Design review of an antibody Fv against a bacterial DUF1569 domain-containing protein

Target sequence: MSKLILKNLDEALAELDKIAAKHNVQTVNWSAYRIFQHCAQTIAYSMTGYPAQKPKWLQWTIGKLAIFKFLRQGYMSHDLAAPVPGSPALQTEGTTAEGIALLRETIQQFKAFEKPLQPHLFFGTLSKQEYDQYFAMHLADHLSEVKY

Starting Fv, with heavy chain (HC) and light chain (LC) each numbered sequentially: VH: QVQLQQSDAELVKPGASVKISCKASGYLLDPLPMHWAKQKPEQGLEWIGYIMPYDGDTKYNEKFKGKATLTADKSSSTAYMQLNSLTSEDSAVYFCKRGLLIHWGQGTTLTVSS VL: DIQMTQSPASLSVSVGETVTITCRASENIKNNLAWYQQKQGKSPQLLVYAASLFMDGVPSRFSGSGSGTQYSLKINSLQSEDFGSYYCQHTYSPPYTFGGGTRLEIK

Here is the predicted structure of the unmutated complex.
Amino acid sequence: MSKLILKNLDEALAELDKIAAKHNVQTVNWSAYRIFQHCAQTIAYSMTGYPAQKPKWLQWTIGKLAIFKFLRQGYMSHDLAAPVPGSPALQTEGTTAEGIALLRETIQQFKAFEKPLQPHLFFGTLSKQEYDQYFAMHLADHLSEVKY
Amino acid sequence: QVQLQQSDAELVKPGASVKISCKASGYLLDPLPMHWAKQKPEQGLEWIGYIMPYDGDTKYNEKFKGKATLTADKSSSTAYMQLNSLTSEDSAVYFCKRGLLIHWGQGTTLTVSS
Amino acid sequence: DIQMTQSPASLSVSVGETVTITCRASENIKNNLAWYQQKQGKSPQLLVYAASLFMDGVPSRFSGSGSGTQYSLKINSLQSEDFGSYYCQHTYSPPYTFGGGTRLEIK
């Protein structure tokens, strides 16, 4: 009933640990594996570059307003069935444990990443702290379709 | 299903170089590095390093700097490890892994013999 | 670099016995520890990540525990398929070192 709030990736990791301890994880649309793969993909693109970018004028206007709103309120809402534009199709086969391990490892890689981050496809340039908060909110929104 | 196929076993002379390949299939995400590990019966497993396939960035265990060189060809989904100036101490089974934890290749046995 | 000290190096036991394998890290690794099982001639297989979280299909007779620098893998009521080698690895920071391994053999 209450909305899940994850302030940062450390809280995201703790929540993934709770899910990993469960034996009966249920989802509404995407499998848990697919959700976690999608979240990992989103994080990875901050390091390697998103396949498609919205025009800079859109990023500088609507994009910045959207991310500023999400960062202030501490949660986001988005189309939970939308893949990352231009990305390869997600794998459909995998277990919940494999998905959690993938996402956990990707989060750790992001935390250790010291090179300049790539701009978000819609929000444009984000700091590492802004990305950290965004990824946590993004995962939290997807977890609205995961019962555990 | 992710699968990692490594190149065949190698028998080489001391002083030579060898290049071991690791081809990934069934893996659509590229967020994870390709890791490499060495296994000798007496010494167990040693982490060699990783390469990020997308941009070619690498991190090495200090013990293997200068011995191992990691490269990747993203278009073929193949990572490579070159081992130089081979000695009998380099005789081992070498594994690639996609990501730190889950997906191991089948191993490539390297035998350095005079 | 973080060193992993794994014990025992080998253990000869019978089916049905309970075994405990330990790993000690030279620094706090904050539960970033993996356990692998390796059958002869095969690649290692992940059993446990984050010290106590299990991959799917791992039997309930396995348990992982520990924190800080001390970690253990326990196998209750050993089965014939549990024989092989076991390795810990920290996943905290590079270099990601392994423990020395434990060979679990039929008595």
């Amino acid at each position: 009933m209450s909305k899940l709030i994850l302030k940062n990736l450390d809280e995201a990791l703790a929540e993934l640990d709770k899910i990993a301890a469960k034996h009966n994880v249920q989802t509404v649309n995407w499998s848990a594996y697919r959700i976690f793969q999608h979240c990992a993909q989103t994080i990875a693109y901050s390091m390697t570059g998103y396949p498609a970018q919205k025009p800079k004028w859109l990023q500088w206007t609507i994009g910045k307003l959207a991310i500023f709103k999400f960062l202030r309120q501490g949660y986001m809402s988005h189309d939970l069935a939308a893949p990352v534009p231009g990305s390869p199709a997600l794998q459909t086969e995998g277990t919940t444990a494999e998905g959690i391990a993938l996402l956990r490892e990707t989060i750790q890689q992001f935390k250790a990443f010291e090179k300049p981050l790539q701009p978000h496809l819609f929000f444009g340039t984000l700091s590492k702290q802004e990305y950290d908060q965004y990824f946590a909110m993004h995962l939290a929104d997807h977890l609205s379709e995961v019962k555990y | 299903q992710v699968q990692l196929q490594q190149s065949d076993a190698e028998l080489v002379k001391p002083g030579a170089s060898v290049k071991i390949s690791c081809k990934a299939s069934g893996y659509l995400l590229d967020p994870l590095p390709m890791h490499w590990a060495k296994q000798k019966p007496e010494q167990g497993l040693e982490w060699i390093g990783y390469i990020m396939p997308y941009d070619g960035d690498t991190k090495y265990n200090e013990k293997f700097k200068g011995k191992a060189t990691l490269t990747a060809d993203k278009s073929s989904s193949t990572a490579y490890m070159q081992l130089n100036s081979l000695t009998s101490e380099d005789s081992a089974v070498y594994f690639c892994k996609r990501g730190l934890l889950i997906h191991w290749g089948q191993g490539t046995t390297l035998t350095v013999s005079s | 670099d973080i060193q992993m000290t794994q014990s025992p190096a080998s253990l000869s036991v019978s089916v049905g016995e309970t075994v405990t394998i330990t790993c000690r890290a030279s620094e706090n690794i904050k539960n970033n520890l993996a356990w692998y099982q390796q059958k002869q001639g095969k690649s290692p297989q992940l059993l446990v990540y984050a010290a106590s979280l299990f991959m799917d299909g791992v039997p309930s007779r396995f348990s992982g525990s520990g924190s800080g620098t001390q970690y253990s893998l326990k196998i209750n009521s050993l089965q014939s398929e549990d024989f092989g080698s076991y390795y810990c690895q920290h996943t905290y920071s590079p270099p990601y070192t392994f423990g020395g391994g434990t060979r679990l053999e039929i008595k």

All structures and binding effects described here were predicted by computation, not measured in a laboratory.

1. HC Leu100→Val, in CDR-H3, left predicted binding about the same. Valine kept the backbone hydrogen bond to target Glu105 and added packing against it, while LC Ala50 met target Arg104. A main-chain bond can survive a change of side chain, which may explain the tolerance. The starting design was retained.

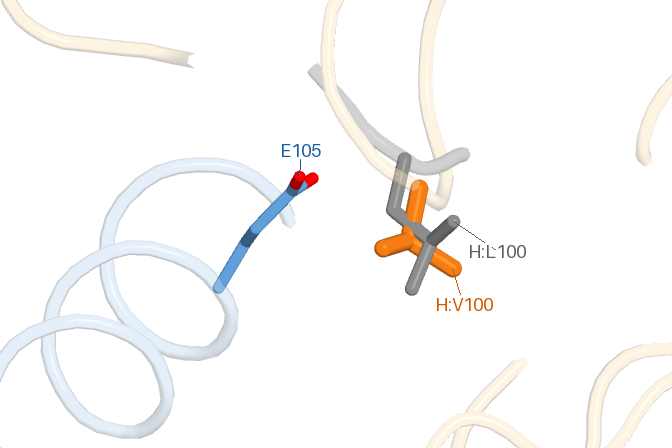
HC Leu100→Val beside target Glu105, with the old side chain gray, the new one orange and target residues blue. Each close-up shows one of several predicted models, with close polar atoms joined by dashes; only those that persist from model to model count as bonds in the text.

2. HC Leu28→Pro in CDR-H1, combined with LC Leu53→Ile in CDR-L2, was computed to be neutral. Isoleucine sat against target Asp17 and Ala20 as leucine had, but proline gave up the contact with target Leu90. HC Leu29 also lost target Gln41, and LC Asp56 its hydrogen bond to the target Ala97 backbone. Neither substitution was kept.

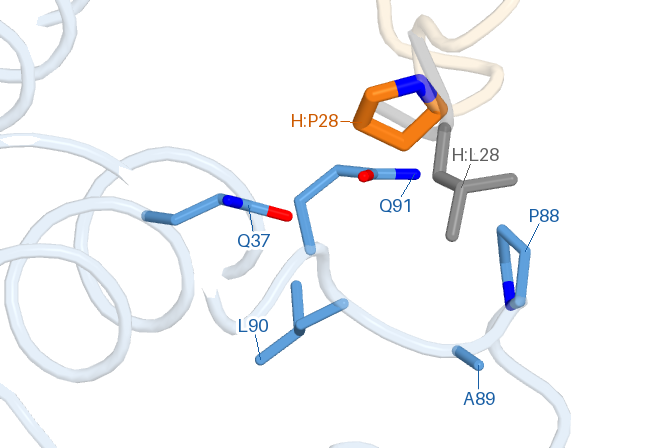
HC Leu28→Pro with target Gln37, Pro88, Ala89, Leu90 and Gln91.

3. With HC Leu29→His in CDR-H1 and LC Met55→Arg in CDR-L2, predicted affinity fell. Leucine had rested on target Gln37, Gln41 and Leu102, and methionine on target Ala97 and Glu98. Neither replacement held a lasting contact, and the Fv shifted on the target. Both sites may prefer nonpolar side chains, though this discarded mutant could not apportion the loss.

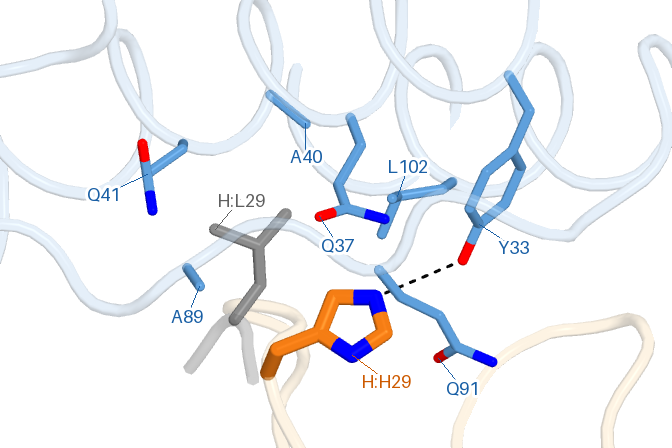
HC Leu29→His with target Tyr33, Gln37, Ala40, Gln41, Ala89, Gln91 and Leu102.

4. LC Met55→Thr on its own was inferior by the score and was dropped. Threonine only grazed target Ala97 and no longer reached Glu98. HC Ile102 lost target Ala101, and LC Asp56 again lost its bond to the Ala97 backbone. Since the long, charged arginine had also failed to hold this helix, methionine probably suited it by combining reach with nonpolar character.

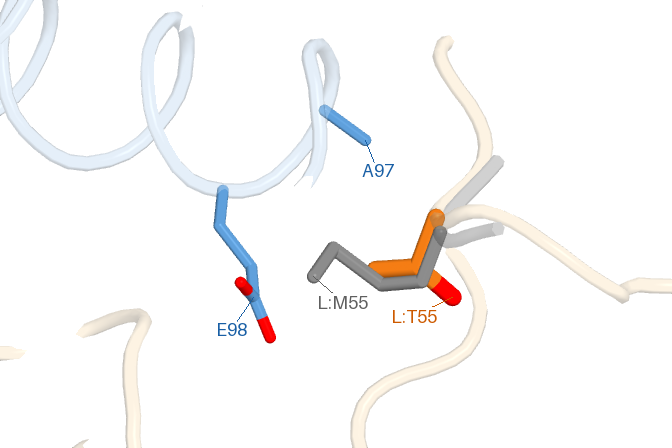
LC Met55→Thr with target Ala97 and Glu98.

5. HC Met52→Lys, in CDR-H2, made predicted binding stronger, and this mutant became the best design so far. Both side chains merely brushed target Gln109, so the contacts did not explain the gain. An amine may simply suit the neighborhood of a polar glutamine better than a thioether does.

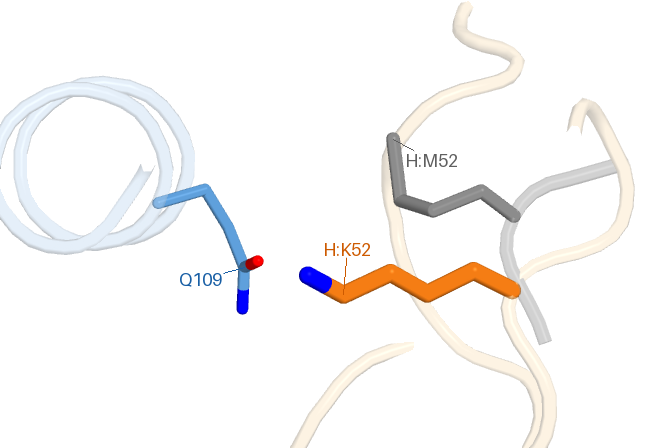
HC Met52→Lys with target Gln109.

6. Predicted affinity held steady with HC Asp30→Asn, in CDR-H1, which was not adopted. Aspartate had scarcely reached target Thr48, and asparagine had no stable partner. Contact with target Leu102 passed from HC Leu29 to HC Leu32, and HC Gln1 lost a backbone hydrogen bond to target Gln91. The charge at position 30 appeared to matter little.

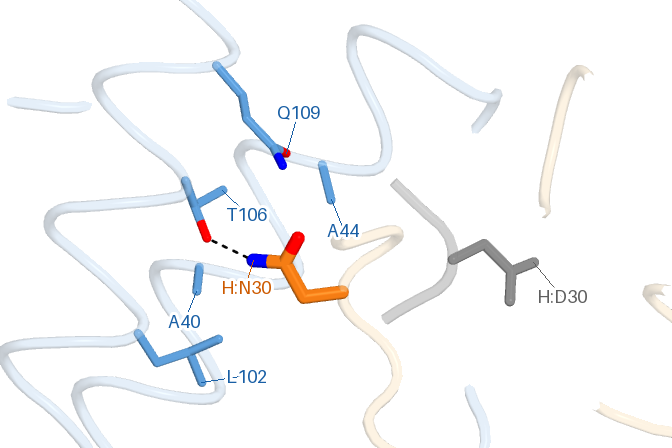
HC Asp30→Asn, with the old binder overlaid on the new pose, near target Ala40, Ala44, Leu102, Thr106 and Gln109.

7. HC Pro31→Ala, in CDR-H1, was computed to be favorable and joined Lys52 in the best design so far. Proline had touched target Ala44, Met47 and Thr48, whereas alanine kept only Ala44. Its neighbors gained, however: HC Tyr27 reached target Pro88, HC Leu29 reached Ala44, and HC Leu32 reached Leu102. Removing the rigid ring may have let the whole loop settle more closely against the target.

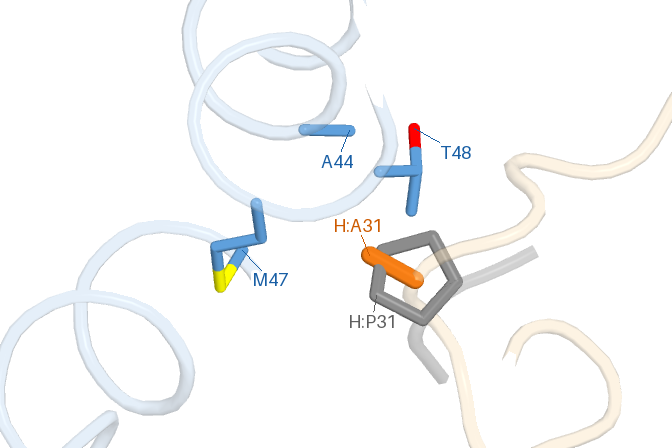
HC Pro31→Ala with target Ala44, Met47 and Thr48.

8. Predicted affinity rose with HC Gly99→Ala and HC Leu100→Glu in CDR-H3, and both were carried forward. Alanine packed against target Glu105, which glycine had hardly touched. Glutamate gave up the backbone bond to Glu105 and lay against target Leu102. HC Leu32 moved from Leu102 to target Thr106 and Gln109, and HC Lys52 now hydrogen-bonded to Gln109, although LC Asn32 lost its bond to target Gln108. This mutant alone could not divide the credit between the substitutions.

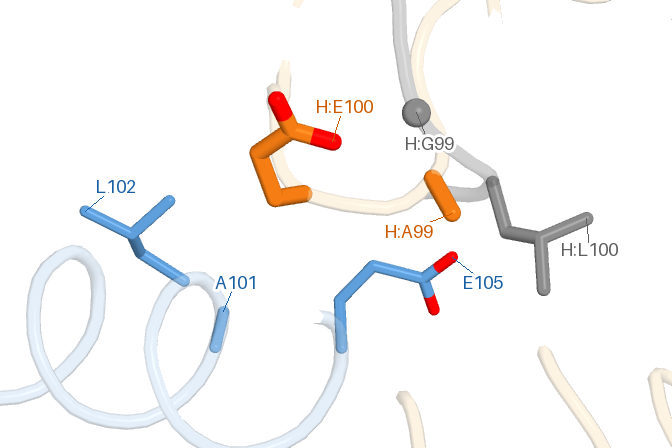
HC Leu100→Glu and Gly99→Ala, with the old binder overlaid on the new pose, beside target Ala101, Leu102 and Glu105.

9. HC Leu29→Pro weakened predicted binding and was set aside. Leucine had by then spanned target Ala40, Gln41, Ala44 and Leu102. Proline retained only Leu102, and HC Tyr27 lost its hydrogen bond to Gln41. Together with the earlier loss of contact by histidine, this suggested that the largely nonpolar patch needed an aliphatic side chain long enough to cover it.

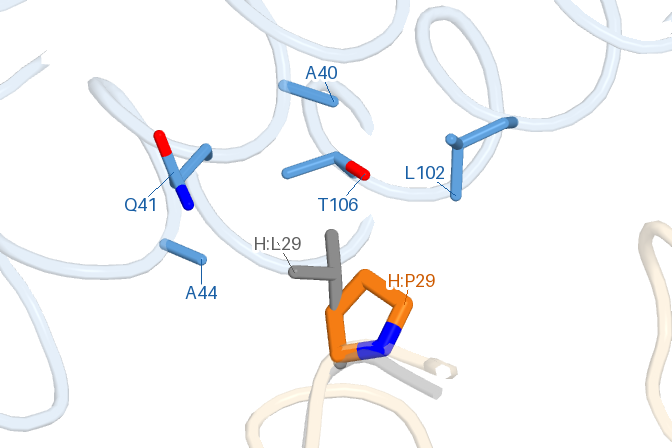
HC Leu29→Pro with target Ala40, Gln41, Ala44, Leu102 and Thr106.

10. On the reversion HC Glu100→Leu, predicted affinity fell sharply, so glutamate stayed. Leucine recovered the backbone bond to target Glu105 but lost target Leu102, while HC Ala99 came away from Glu105 and LC Met55 from target Ala101. Glutamate therefore mattered, at least beside Ala99. It made no salt bridge and faced a helix bearing acidic residues, so charge pairing did not explain its advantage. It may have seated CDR-H3 differently from leucine or valine.

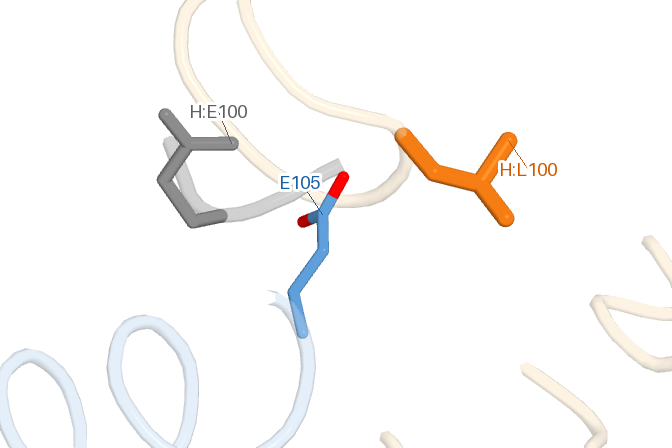
HC Glu100→Leu, with the old binder overlaid on the new pose, beside target Glu105.

11. HC Asp55→Tyr, in CDR-H2, was computed to be unfavorable and was not kept. Aspartate had formed a salt bridge with Lys115 in a target loop. Tyrosine instead packed against target Phe113 and Lys115 and hydrogen-bonded to the Met47 backbone, while HC Asp57 took up a salt bridge to the lysine. The wider contact apparently did not make up for removing a carboxylate beside that positive charge.

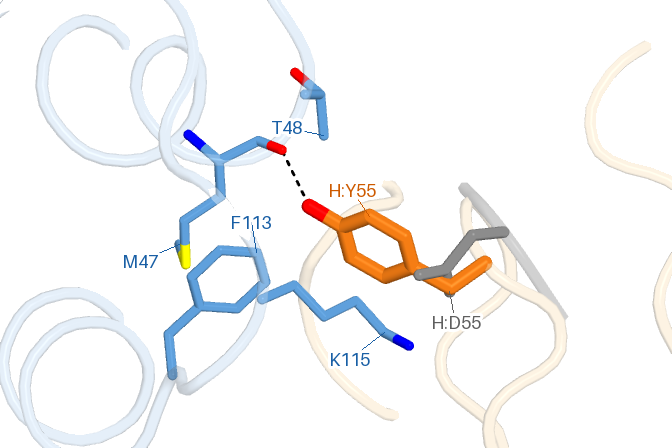
HC Asp55→Tyr with target Met47, Thr48, Phe113 and Lys115.

12. By the score, HC Tyr27→Trp in CDR-H1 was level with the best design so far. Tyrosine had hydrogen-bonded to target Gln41 and leaned on Pro88, whereas tryptophan spread across target Gln37, Gln41, Gln91 and Leu102. Broader packing plausibly offset the lost bond, and tyrosine remained.

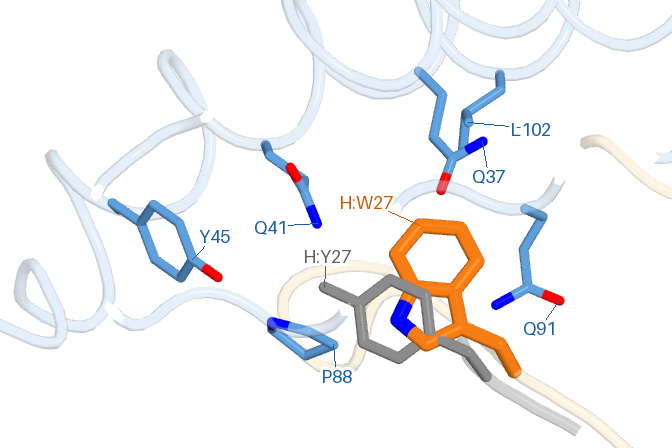
HC Tyr27→Trp with target Gln37, Gln41, Tyr45, Pro88, Gln91 and Leu102.

13. Predicted binding was much weaker with HC Lys52→Pro, which was discarded. The hydrogen bond to target Gln109 disappeared and the binding pose moved. HC Tyr27 lost target Gln41 and Pro88, and HC Leu29 lost Ala40. Methionine had held the pose without that bond, so proline's constraint on the CDR-H2 backbone probably contributed as well.

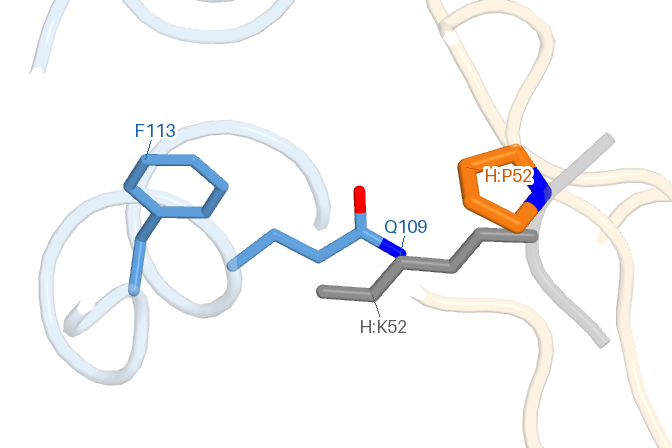
HC Lys52→Pro with target Gln109 and Phe113.

14. HC Tyr54→Ser, in CDR-H2, made no clear difference to predicted affinity and was not taken forward. Serine still touched target Thr48 but lacked tyrosine's hydrogen bond to its backbone. Neither the ring nor that bond seemed to contribute much.

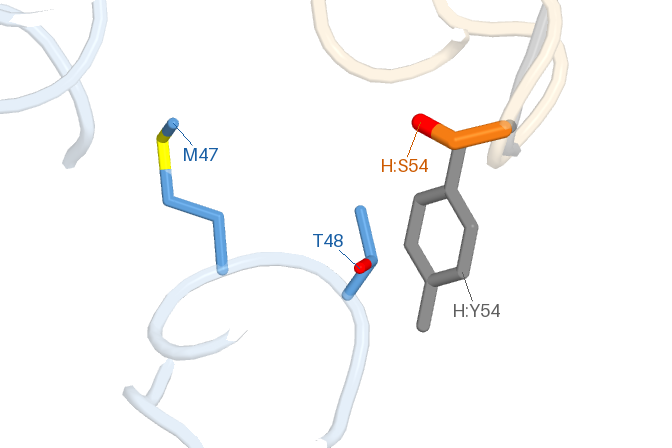
HC Tyr54→Ser with target Met47 and Thr48.

The best design overall was mutant 8, carrying HC Pro31→Ala, Met52→Lys, Gly99→Ala and Leu100→Glu with an unchanged LC. Its predicted binding was far stronger than that of the starting design, and its interface was modelled with confidence.

Final sequence: VH: QVQLQQSDAELVKPGASVKISCKASGYLLDALPMHWAKQKPEQGLEWIGYIKPYDGDTKYNEKFKGKATLTADKSSSTAYMQLNSLTSEDSAVYFCKRAELIHWGQGTTLTVSS VL: DIQMTQSPASLSVSVGETVTITCRASENIKNNLAWYQQKQGKSPQLLVYAASLFMDGVPSRFSGSGSGTQYSLKINSLQSEDFGSYYCQHTYSPPYTFGGGTRLEIK

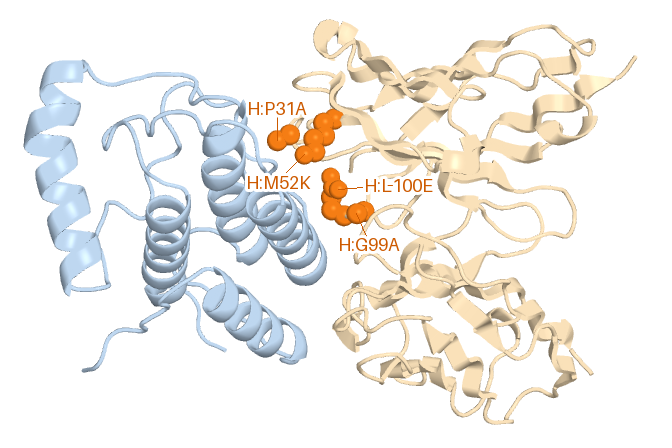
The final complex, with the target pale blue, the binder pale orange and side chains that differ from the start as orange spheres.

The predictions favored a binder that covered the target's helical surface around Ala40 to Ala44 and Ala97 to Gln109. In CDR-H1, that meant leucine at HC 29 over target Ala40, Gln41, Ala44 and Leu102, with a small alanine at HC 31. In CDR-H3, it meant glutamate at HC 100 against target Leu102, alongside HC Ala99 against Glu105. CDR-H2 did best with polar partners: lysine at HC 52 for target Gln109 and aspartate at HC 55 for Lys115. LC 55 called for a long, nonpolar methionine over target Glu98 and Ala101. HC 27 accepted either aromatic tried, while HC 30 and HC 54 tolerated their substitutions.

The predictions argued against proline at HC 29, 31 or 52, a short polar residue at LC 55, leucine at HC 100 beside Ala99, and trading the HC 55 carboxylate for aromatic bulk. Histidine at HC 29 and arginine at LC 55 were unfavorable as a pair. Extra contact at a substituted position was a poor guide unless its charge also suited the site and the surrounding loops stayed well seated.